Redesigning a minibinder for a DUF3887 protein

A phenylalanine sits on a beta strand of the DUF3887 domain-containing protein from Deinococcus puniceus, offering an aromatic ring in a site made mostly of strands and loops. That protein was the target for a 67-residue helical minibinder. Every structure and every verdict on binding here came from prediction, and none was measured.

Target sequence: MNTHTPQQAVTEFLTLWQAGAYNEMARLLPKQGTPLKKQPVGKVRQTYRVRTLQTFVVLAAADTDPAAANVDVQLVYAEAGELHFKRWRFRMVHFGKGEQPVPRNRAQGRWKPQATYLLPDPPALRA

Starting binder: QEEEEEESSLTRSGLKKLIKKYLKKVKSPKNRKLLRQARRYLDNNTNPDNDILRLILALIKVLKKKD

A model of the two together, with the target as the first chain:
């Protein structure tokens, strides 16, 4: 049985972004909408496809509850021909059947990025 | 061995020297622009931590490889 970690899930997601594999990225996101649960193609288009991810570093993970963790990352991406050095926080949720959060010790769950947040840059990163 | 050499120069000044070296070799205007922006980032970030230094090293390698 493979134990899926929030760090591993973020690495998988960012690797797909770096490769420009946007359809595969959408499959790793939680489905949204009721009654038709849809892949969030709009979020991929609006957040990820507009940027070319050059490289990344997964920084730290912190558990926030039995079914959720924050994973911080450092990104370098190009947008409109300009480099951006950003820190993002992925709120990762361990989803079981029917997209319901389940504790991380449940073998059938998978970690998916539920939300992303822009973190403040350290003062040395702000010129 | 190449990886060891690049890690031994993993400092702000070492990465600026590496960018200078690759600006002589990289031909693509797009990639040259991104290398100059990485240099500008190092000019503006006086005390980058090791994660940022590794990130910039990885960026430089990606831009050289694409050229």
């Amino acid at each position: 049985m493979n134990t899926h970690t929030p760090q591993q899930a973020v690495t998988e997601f960012l690797t797909l972004w770096q490769a420009g594999a946007y359809n595969e990225m959408a499959r790793l996101l939680p489905k949204q909408g009721t009654p038709l649960k849809k892949q969030p193609v709009g979020k991929v288009r609006q957040t990820y496809r507009v940027r070319t991810l050059q490289t990344f570093v997964v920084l730290a993970a912190a558990d926030t509850d039995p079914a959720a963790a924050n994973v911080d990352v450092q990104l370098v991406y190009a947008e409109a021909g300009e480099l951006h050095f950003k820190r993002w926080r992925f709120r990762m949720v361990h989803f079981g059947k029917g997209e319901q959060p389940v504790p991380r010790n449940r073998a059938q769950g998978r970690w998916k990025p539920q939300a992303t947040y822009l973190l403040p840059d350290p003062p040395a990163l702000r010129a | 061995q190449e990886e060891e050499e690049e890690e031994s120069s993993l400092t702000r000044s070492g990465l600026k020297k590496l960018i200078k070296k690759y600006l002589k070799k990289v031909k693509s205007p797009k990639n040259r622009k991104l290398l100059r922006q990485a240099r500008r980032y190092l000019d503006n970030n006086t005390n980058p931590d090791n994660d940022i230094l590794r990130l910039i090293l990885a960026l430089i390698k990606v831009l050289k490889k694409k050229d």

The phenylalanine is F85, and two binder helices met the target around it. On helix 3, the binder's Y41 lay against the ring and L34 against target L83. Binder Q37 hydrogen-bonded to the backbone of target G81 and L83 and to E82, which also formed a salt bridge with binder K33.

On helix 4, the binder's L55 lay across target T55, F56, V57, Q74, V76 and F85, while its L59 touched Q54 and V76. The target has an L59 of its own, which was next to binder D51. A script chose the edits, all in the binder, and each trial was built on and compared with the current lead, the best design up to that point.

Trial 1. L55->K/L59->F was predicted to be harmful. The variant could not be placed on the target with confidence, so its contacts are unknown. Both leucines had rested on the target's strands, sharing V76. Lysine would bring a charge onto that largely nonpolar patch, and phenylalanine would need more room than leucine. Either could have been the problem, and the starting design remained the current lead.

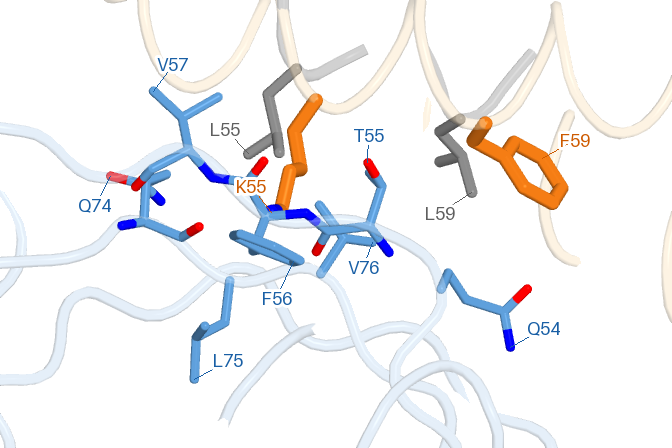
L55->K/L59->F laid onto the earlier pose near target Q54, T55, V57, Q74 and V76, with old side chains in gray, new ones in orange and target residues in blue. The close-ups each come from a single predicted structure, whose polar contacts are dashed; the text goes by what most predictions agree on, which may be fewer bonds.

Trial 2. With L34->E/A38->R, predicted affinity fell, and no reliable binding mode emerged. On helix 3, binder L34 had leaned on target L83 and A38 had only grazed it. A leucine offers charged groups nothing to pair with, so surrounding it with glutamate and a much larger arginine may have spoiled the fit. Both edits were dropped.

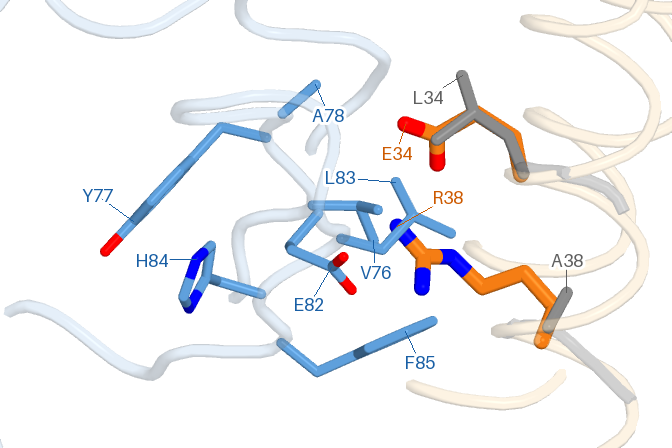
L34->E/A38->R laid onto the earlier pose, with target E82, L83, H84 and F85.

Trial 3. K33->L/L59->I was expected to reduce affinity and was not kept. Leucine at 33 could not form the salt bridge that lysine had made with target E82. Isoleucine at 59 kept the size of leucine but branches closer to the backbone, which might alter its fit against target Q54 and V76. With no trustworthy model of the complex, the two effects could not be separated.

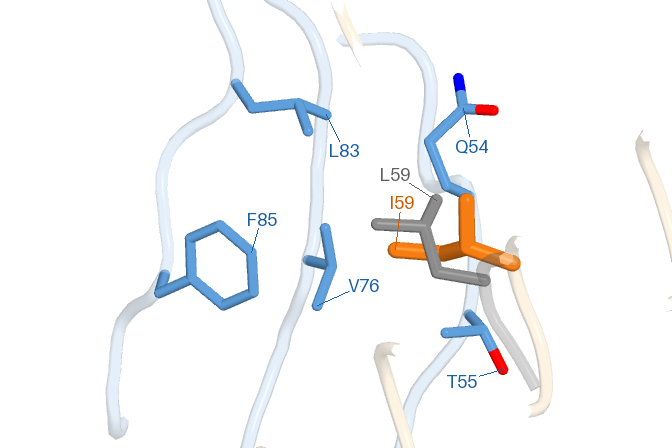
L59->I laid onto the earlier pose beside target Q54, T55 and V76.

Trial 4. Predicted affinity fell for N45->L/I56->A/L63->H, which also left the binder's placement uncertain. Two of these positions were peripheral: N45, in a loop, had brushed target A124 and L125, and L63 had just reached target Q54. I56, however, had packed against target F85. Cutting it to alanine would uncover part of the ring, a plausible cause that was not tested alone. The current lead stood.

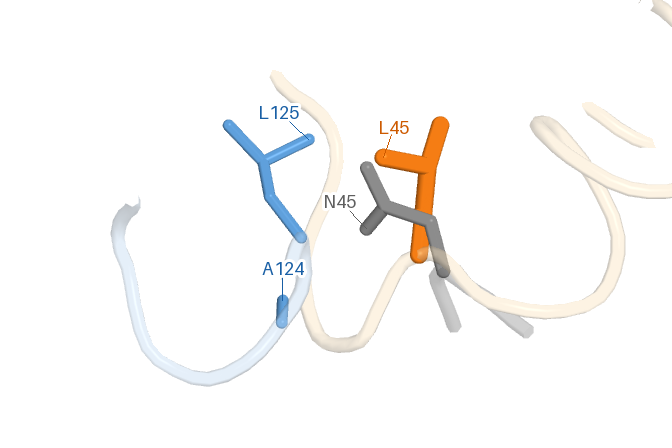
N45->L laid onto the earlier pose next to target A124 and L125.

Trial 5. The helix 4 combination L55->R/V62->E/K66->A was predicted to be harmful and was discarded. No dependable complex was found. Arginine put a long, charged side chain where leucine had covered target V57, V76 and F85. Farther along, glutamate replaced a valine that had skimmed target Q54, and alanine removed the lysine that had hydrogen-bonded to it. This was another loss involving a charge at 55, though again in mixed company.

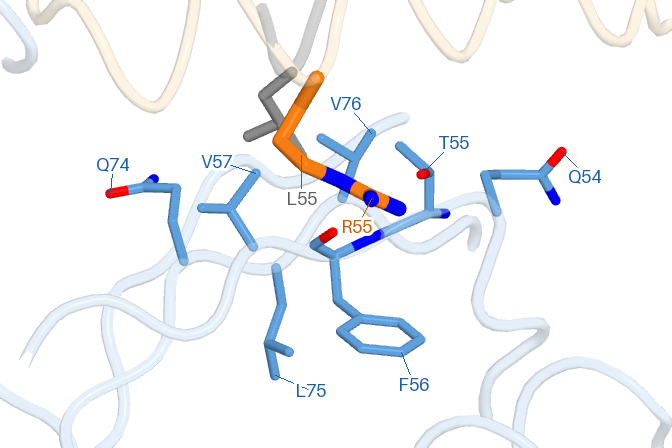
L55->R laid onto the earlier pose among target T55, F56, V57, Q74 and V76.

Trial 6. L34->V left predicted affinity about the same. The shorter valine only grazed target L83, H84 and F85, and the binder shifted. Its K30 took over the salt bridge to target E82 from K33, while Q37 gave up its hydrogen bonds to E82 and the L83 backbone and gained contact with F85. These exchanges seem to have balanced, suggesting that leucine was not essential at 34. The edit was not carried forward.

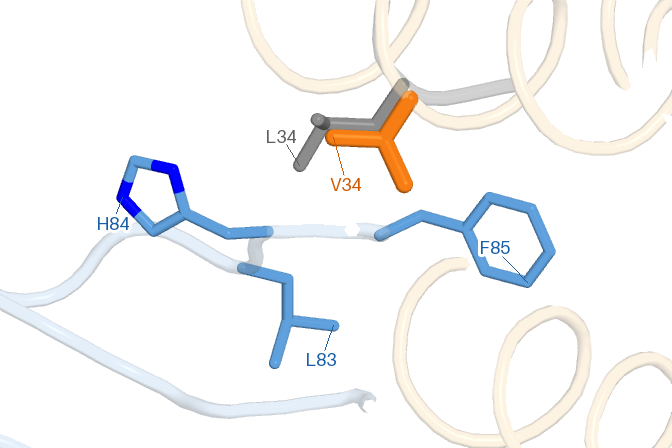
L34->V near target L83, H84 and F85, with the old binder laid onto the new pose.

Trial 7. On its own, L55->W was expected to reduce affinity. The model no longer settled on a convincing arrangement, and here a single edit was responsible. Tryptophan is hydrophobic, like leucine, but its rigid double ring is far larger. The likely reading is that helix 4 lay too close to target Q74, V76 and F85 to accommodate it. Leucine stayed.

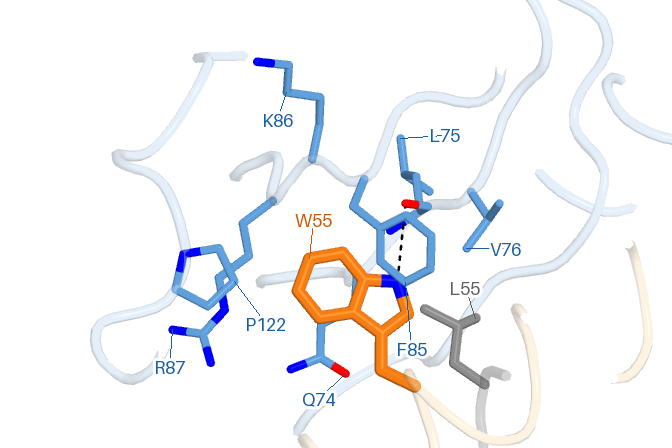
L55->W with target Q74, V76, F85 and R87.

Trial 8. N44->D/D49->E was predicted to be harmless, but no improvement. At the end of helix 3, position 44 lost its faint contact with target A124. In the following loop, D49 had made no consistent contact, whereas the longer glutamate formed a salt bridge with target R87 and touched P122. Exposed charge pairs compete with water and often add little, which may explain the flat result. The starting design was still the current lead.

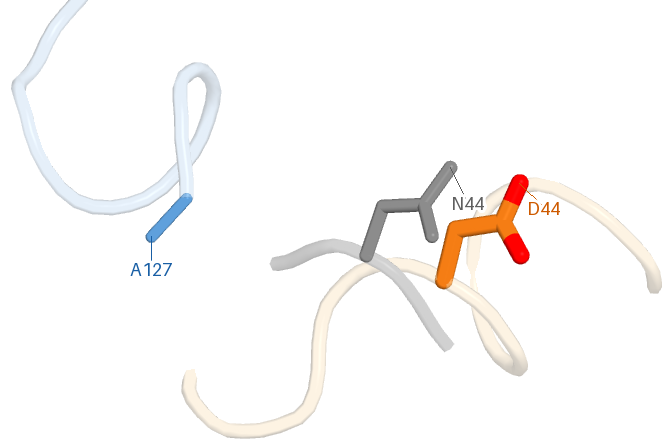
N44->D shown with target A127.

Trial 9. Predicted affinity rose with Q37->L/N44->K. Leucine could not make the glutamine's hydrogen bonds, but it still lay against target G81, E82 and L83. Lysine at 44 formed a salt bridge with E82, while K33 lost its own. The binder also moved: its L34 went from target L83 to Q54, I52 reached F85, and L55 left T55. The benefit might have come from the new charge pair, the leucine or the repositioning. Both edits entered the current lead.

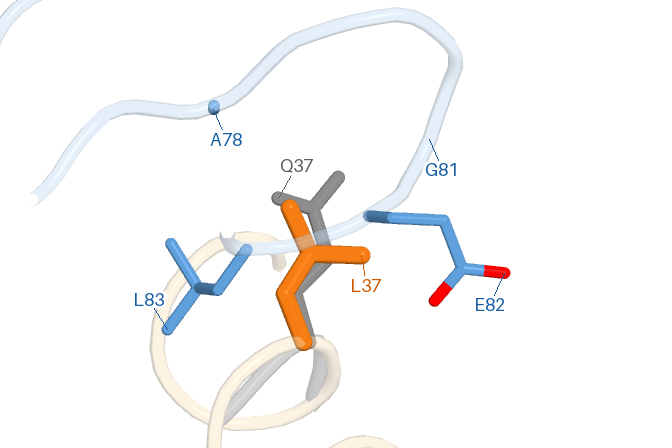
Q37->L beside target G81, E82 and L83, with the old binder laid onto the new pose.

Trial 10. L37->V/K44->Y sent predicted affinity down sharply, with no credible placement of the binder. Valine has less reach than the leucine that had covered target G81 to L83, and it is less comfortable in a helix. Tyrosine lacks the charge that had paired with target E82. Disturbing both contacts with this stretch at once probably cost too much, so L37 and K44 were retained.

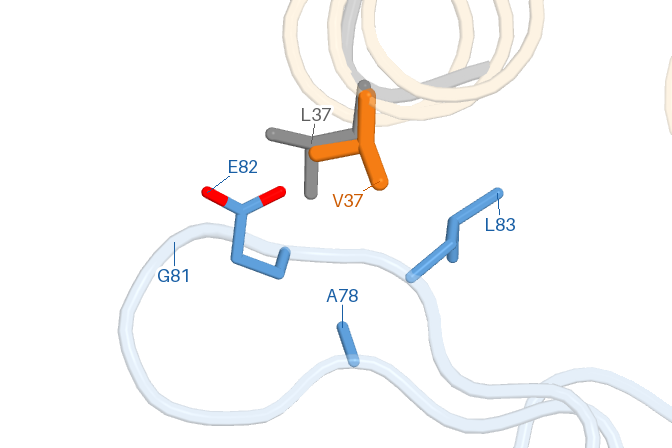
L37->V laid onto the earlier pose near target A78, G81, E82 and L83.

Trial 11. The single edit L34->A was expected to enhance affinity. Leucine had pressed against target Q54, which alanine hardly reached, and binder L59 gained contact with target T55. Removing a branched side chain from beside a polar residue may have let the helices settle better, and alanine also favors helix formation. The contacts alone did not establish the reason. This variant became the current lead.

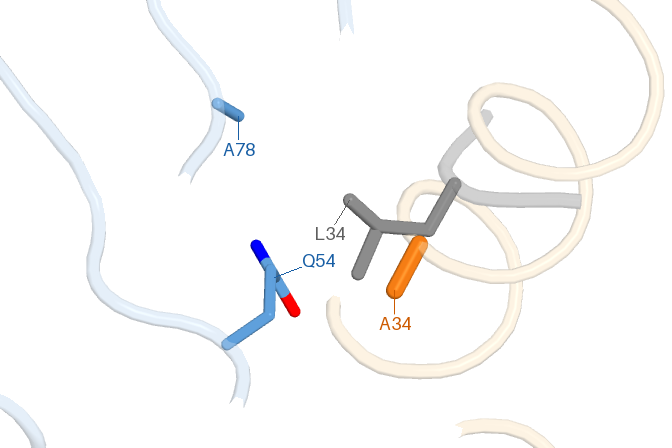
L34->A with target Q54 and A78.

Trial 12. L37->Q/I52->L/L55->A was predicted to be helpful, and all three edits were kept. The restored glutamine again hydrogen-bonded to target E82 and the backbone of G81 and L83. Leucine at 52 stayed on target F85, as isoleucine had. Alanine at 55 touched only target Q74, giving up V76 and F85. As the binder shifted, its K33 bonded to the G81 backbone and its Y41 and N45 met target L125. Its R40 and K44 lost their salt bridges to E82, and its L59 left T55. A small residue at 55 may have let helix 4 sit closer, though no edit could be credited alone. Evidently the broad footprint of L55 was dispensable.

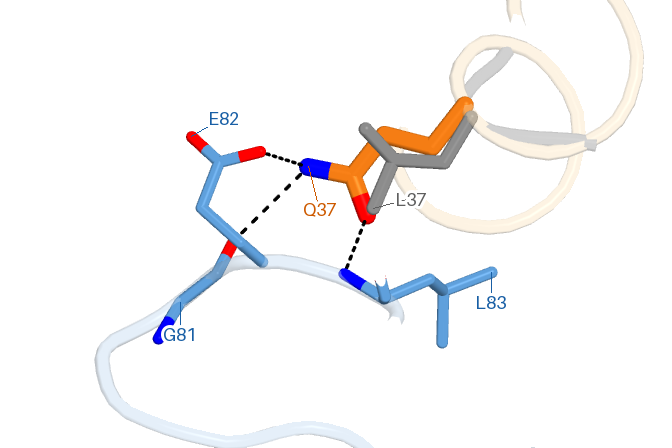
L37->Q against target G81, E82 and L83, with the old binder laid onto the new pose.

Trial 13. A55->Q/L59->M was expected to reduce affinity substantially. Glutamine put a longer, polar side chain where alanine had fitted against target Q74. Methionine replaced the leucine on target Q54 and V76 with a more flexible chain. The predicted complex was too uncertain to read, but crowding at 55 would agree with the earlier tryptophan result. Neither edit survived.

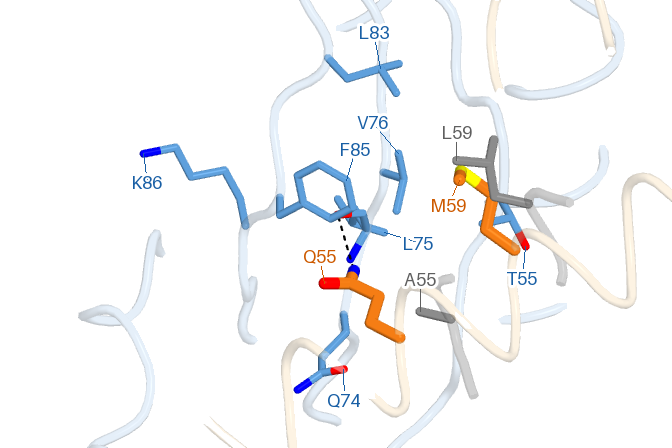
A55->Q/L59->M with target T55, Q74, V76, L83 and F85.

Trial 14. For N45->F, predicted affinity fell. The loop asparagine had rested on target L125, whereas the new ring lay against P122 and A124. Meanwhile binder L52 lost contact with target F85. A bulky group near the target's tail may have eased the start of helix 4 away from the center of the site, which would be a poor trade. Asparagine was kept.

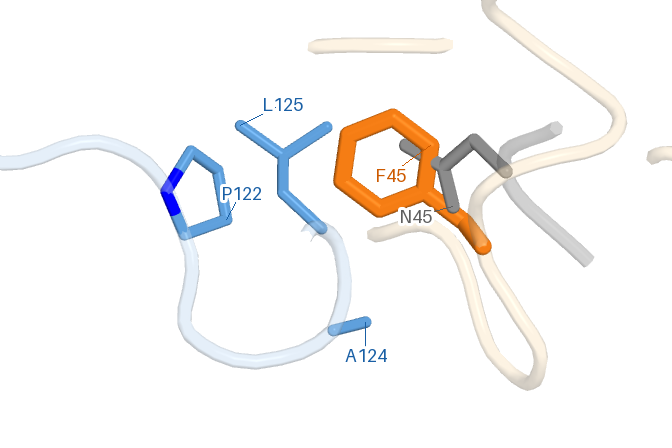
N45->F beside target P122, A124 and L125.

Trial 15. A34->F/A55->H/L63->M was predicted to be very harmful, and no clear binding mode remained. Two alanines became rings, one at the edge of target L83 and the other facing Q74. The methionine replaced a leucine only marginally in touch with target Q54. The rings are the likelier culprits, since stiff side chains could prop both helices off the surface. The current lead was unchanged.

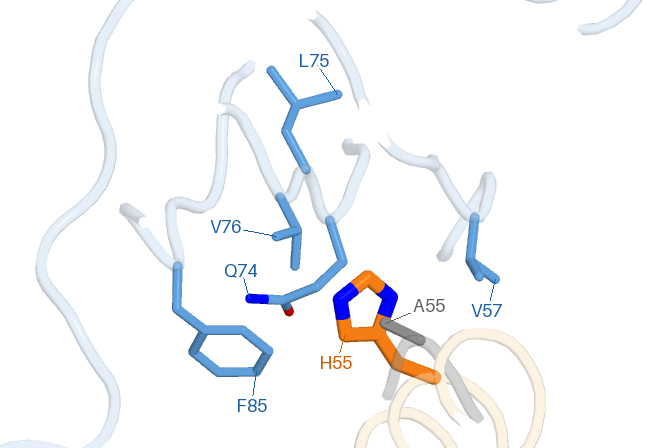
A55->H among target V57, Q74, V76 and F85.

Trial 16. Predicted affinity fell steeply with L52->M/L59->M, although both new residues still met the target. M52 kept contact with target F85 and added Q74. M59 left target Q54 and V76 for T55 and L83. Losing the grip on V76, or the cost of ordering two flexible chains, might have mattered, but the contacts did not explain so large a drop. Both leucines stayed.

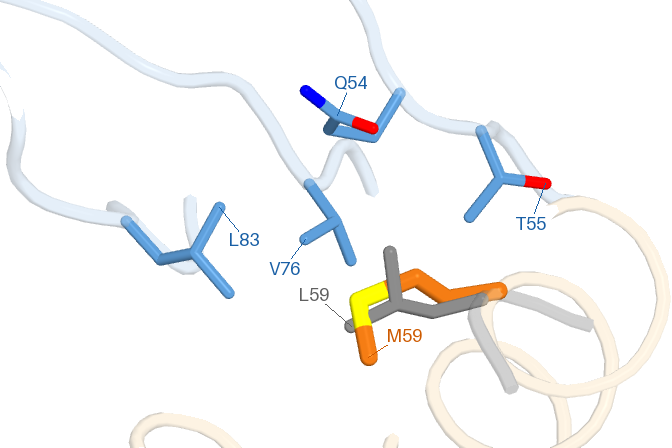
L59->M with target Q54, T55, V76 and L83.

Trial 17. A34->M/D51->V was expected to enhance affinity, and both edits were adopted. Alanine had scarcely touched target L83, while methionine packed against both L83 and Q54, perhaps because an unbranched chain could bend to fit. On helix 4, aspartate had contacted only the target's L59. Valine kept that contact and added target V57, Q74 and R87, replacing a charge with nonpolar surface beside two hydrophobic residues. Either edit, or both, could account for the gain.

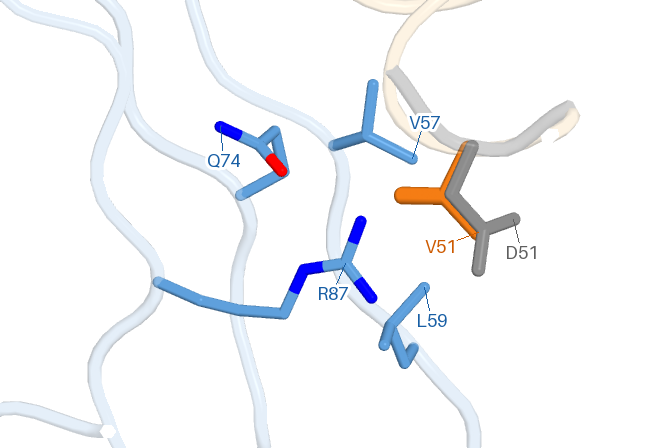
D51->V among target V57, L59, Q74 and R87.

That variant was the best overall, with a confidently modelled interface and far better predicted binding than the start. It carried L34->M/N44->K/D51->V/I52->L/L55->A, with position 37 back at its original glutamine.

Final binder: QEEEEEESSLTRSGLKKLIKKYLKKVKSPKNRKMLRQARRYLDKNTNPDNVLLRAILALIKVLKKKD

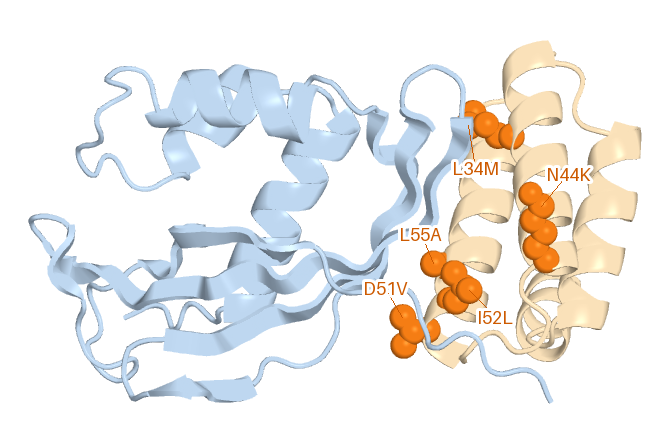
The whole final complex, with the target in pale blue, the binder in pale orange and the side chains that differ from the start as orange spheres.

For this target, the predictions favor hydrophobic cover for F85, supplied by binder Y41, L52 and I56. They favor leucine at binder 59 against target Q54 and V76, since every replacement lost, though always alongside other edits. Valine at 51 suited the patch around target V57 and L59. Position 55 accepted leucine and, in the best designs, alanine. Position 34 did well with alanine or methionine.

Polar contacts bordered this core. Binder Q37 and K33 bonded to the target backbone around G81, K66 bonded to Q54, and D49 paired with R87. Leucine also served at 37, and no particular salt bridge to E82 proved necessary. The predictions argue against tryptophan at 55 and phenylalanine at 45, each tested alone. Less directly, they discourage charged or larger polar side chains at 55, glutamate or phenylalanine at 34, and methionine at 59.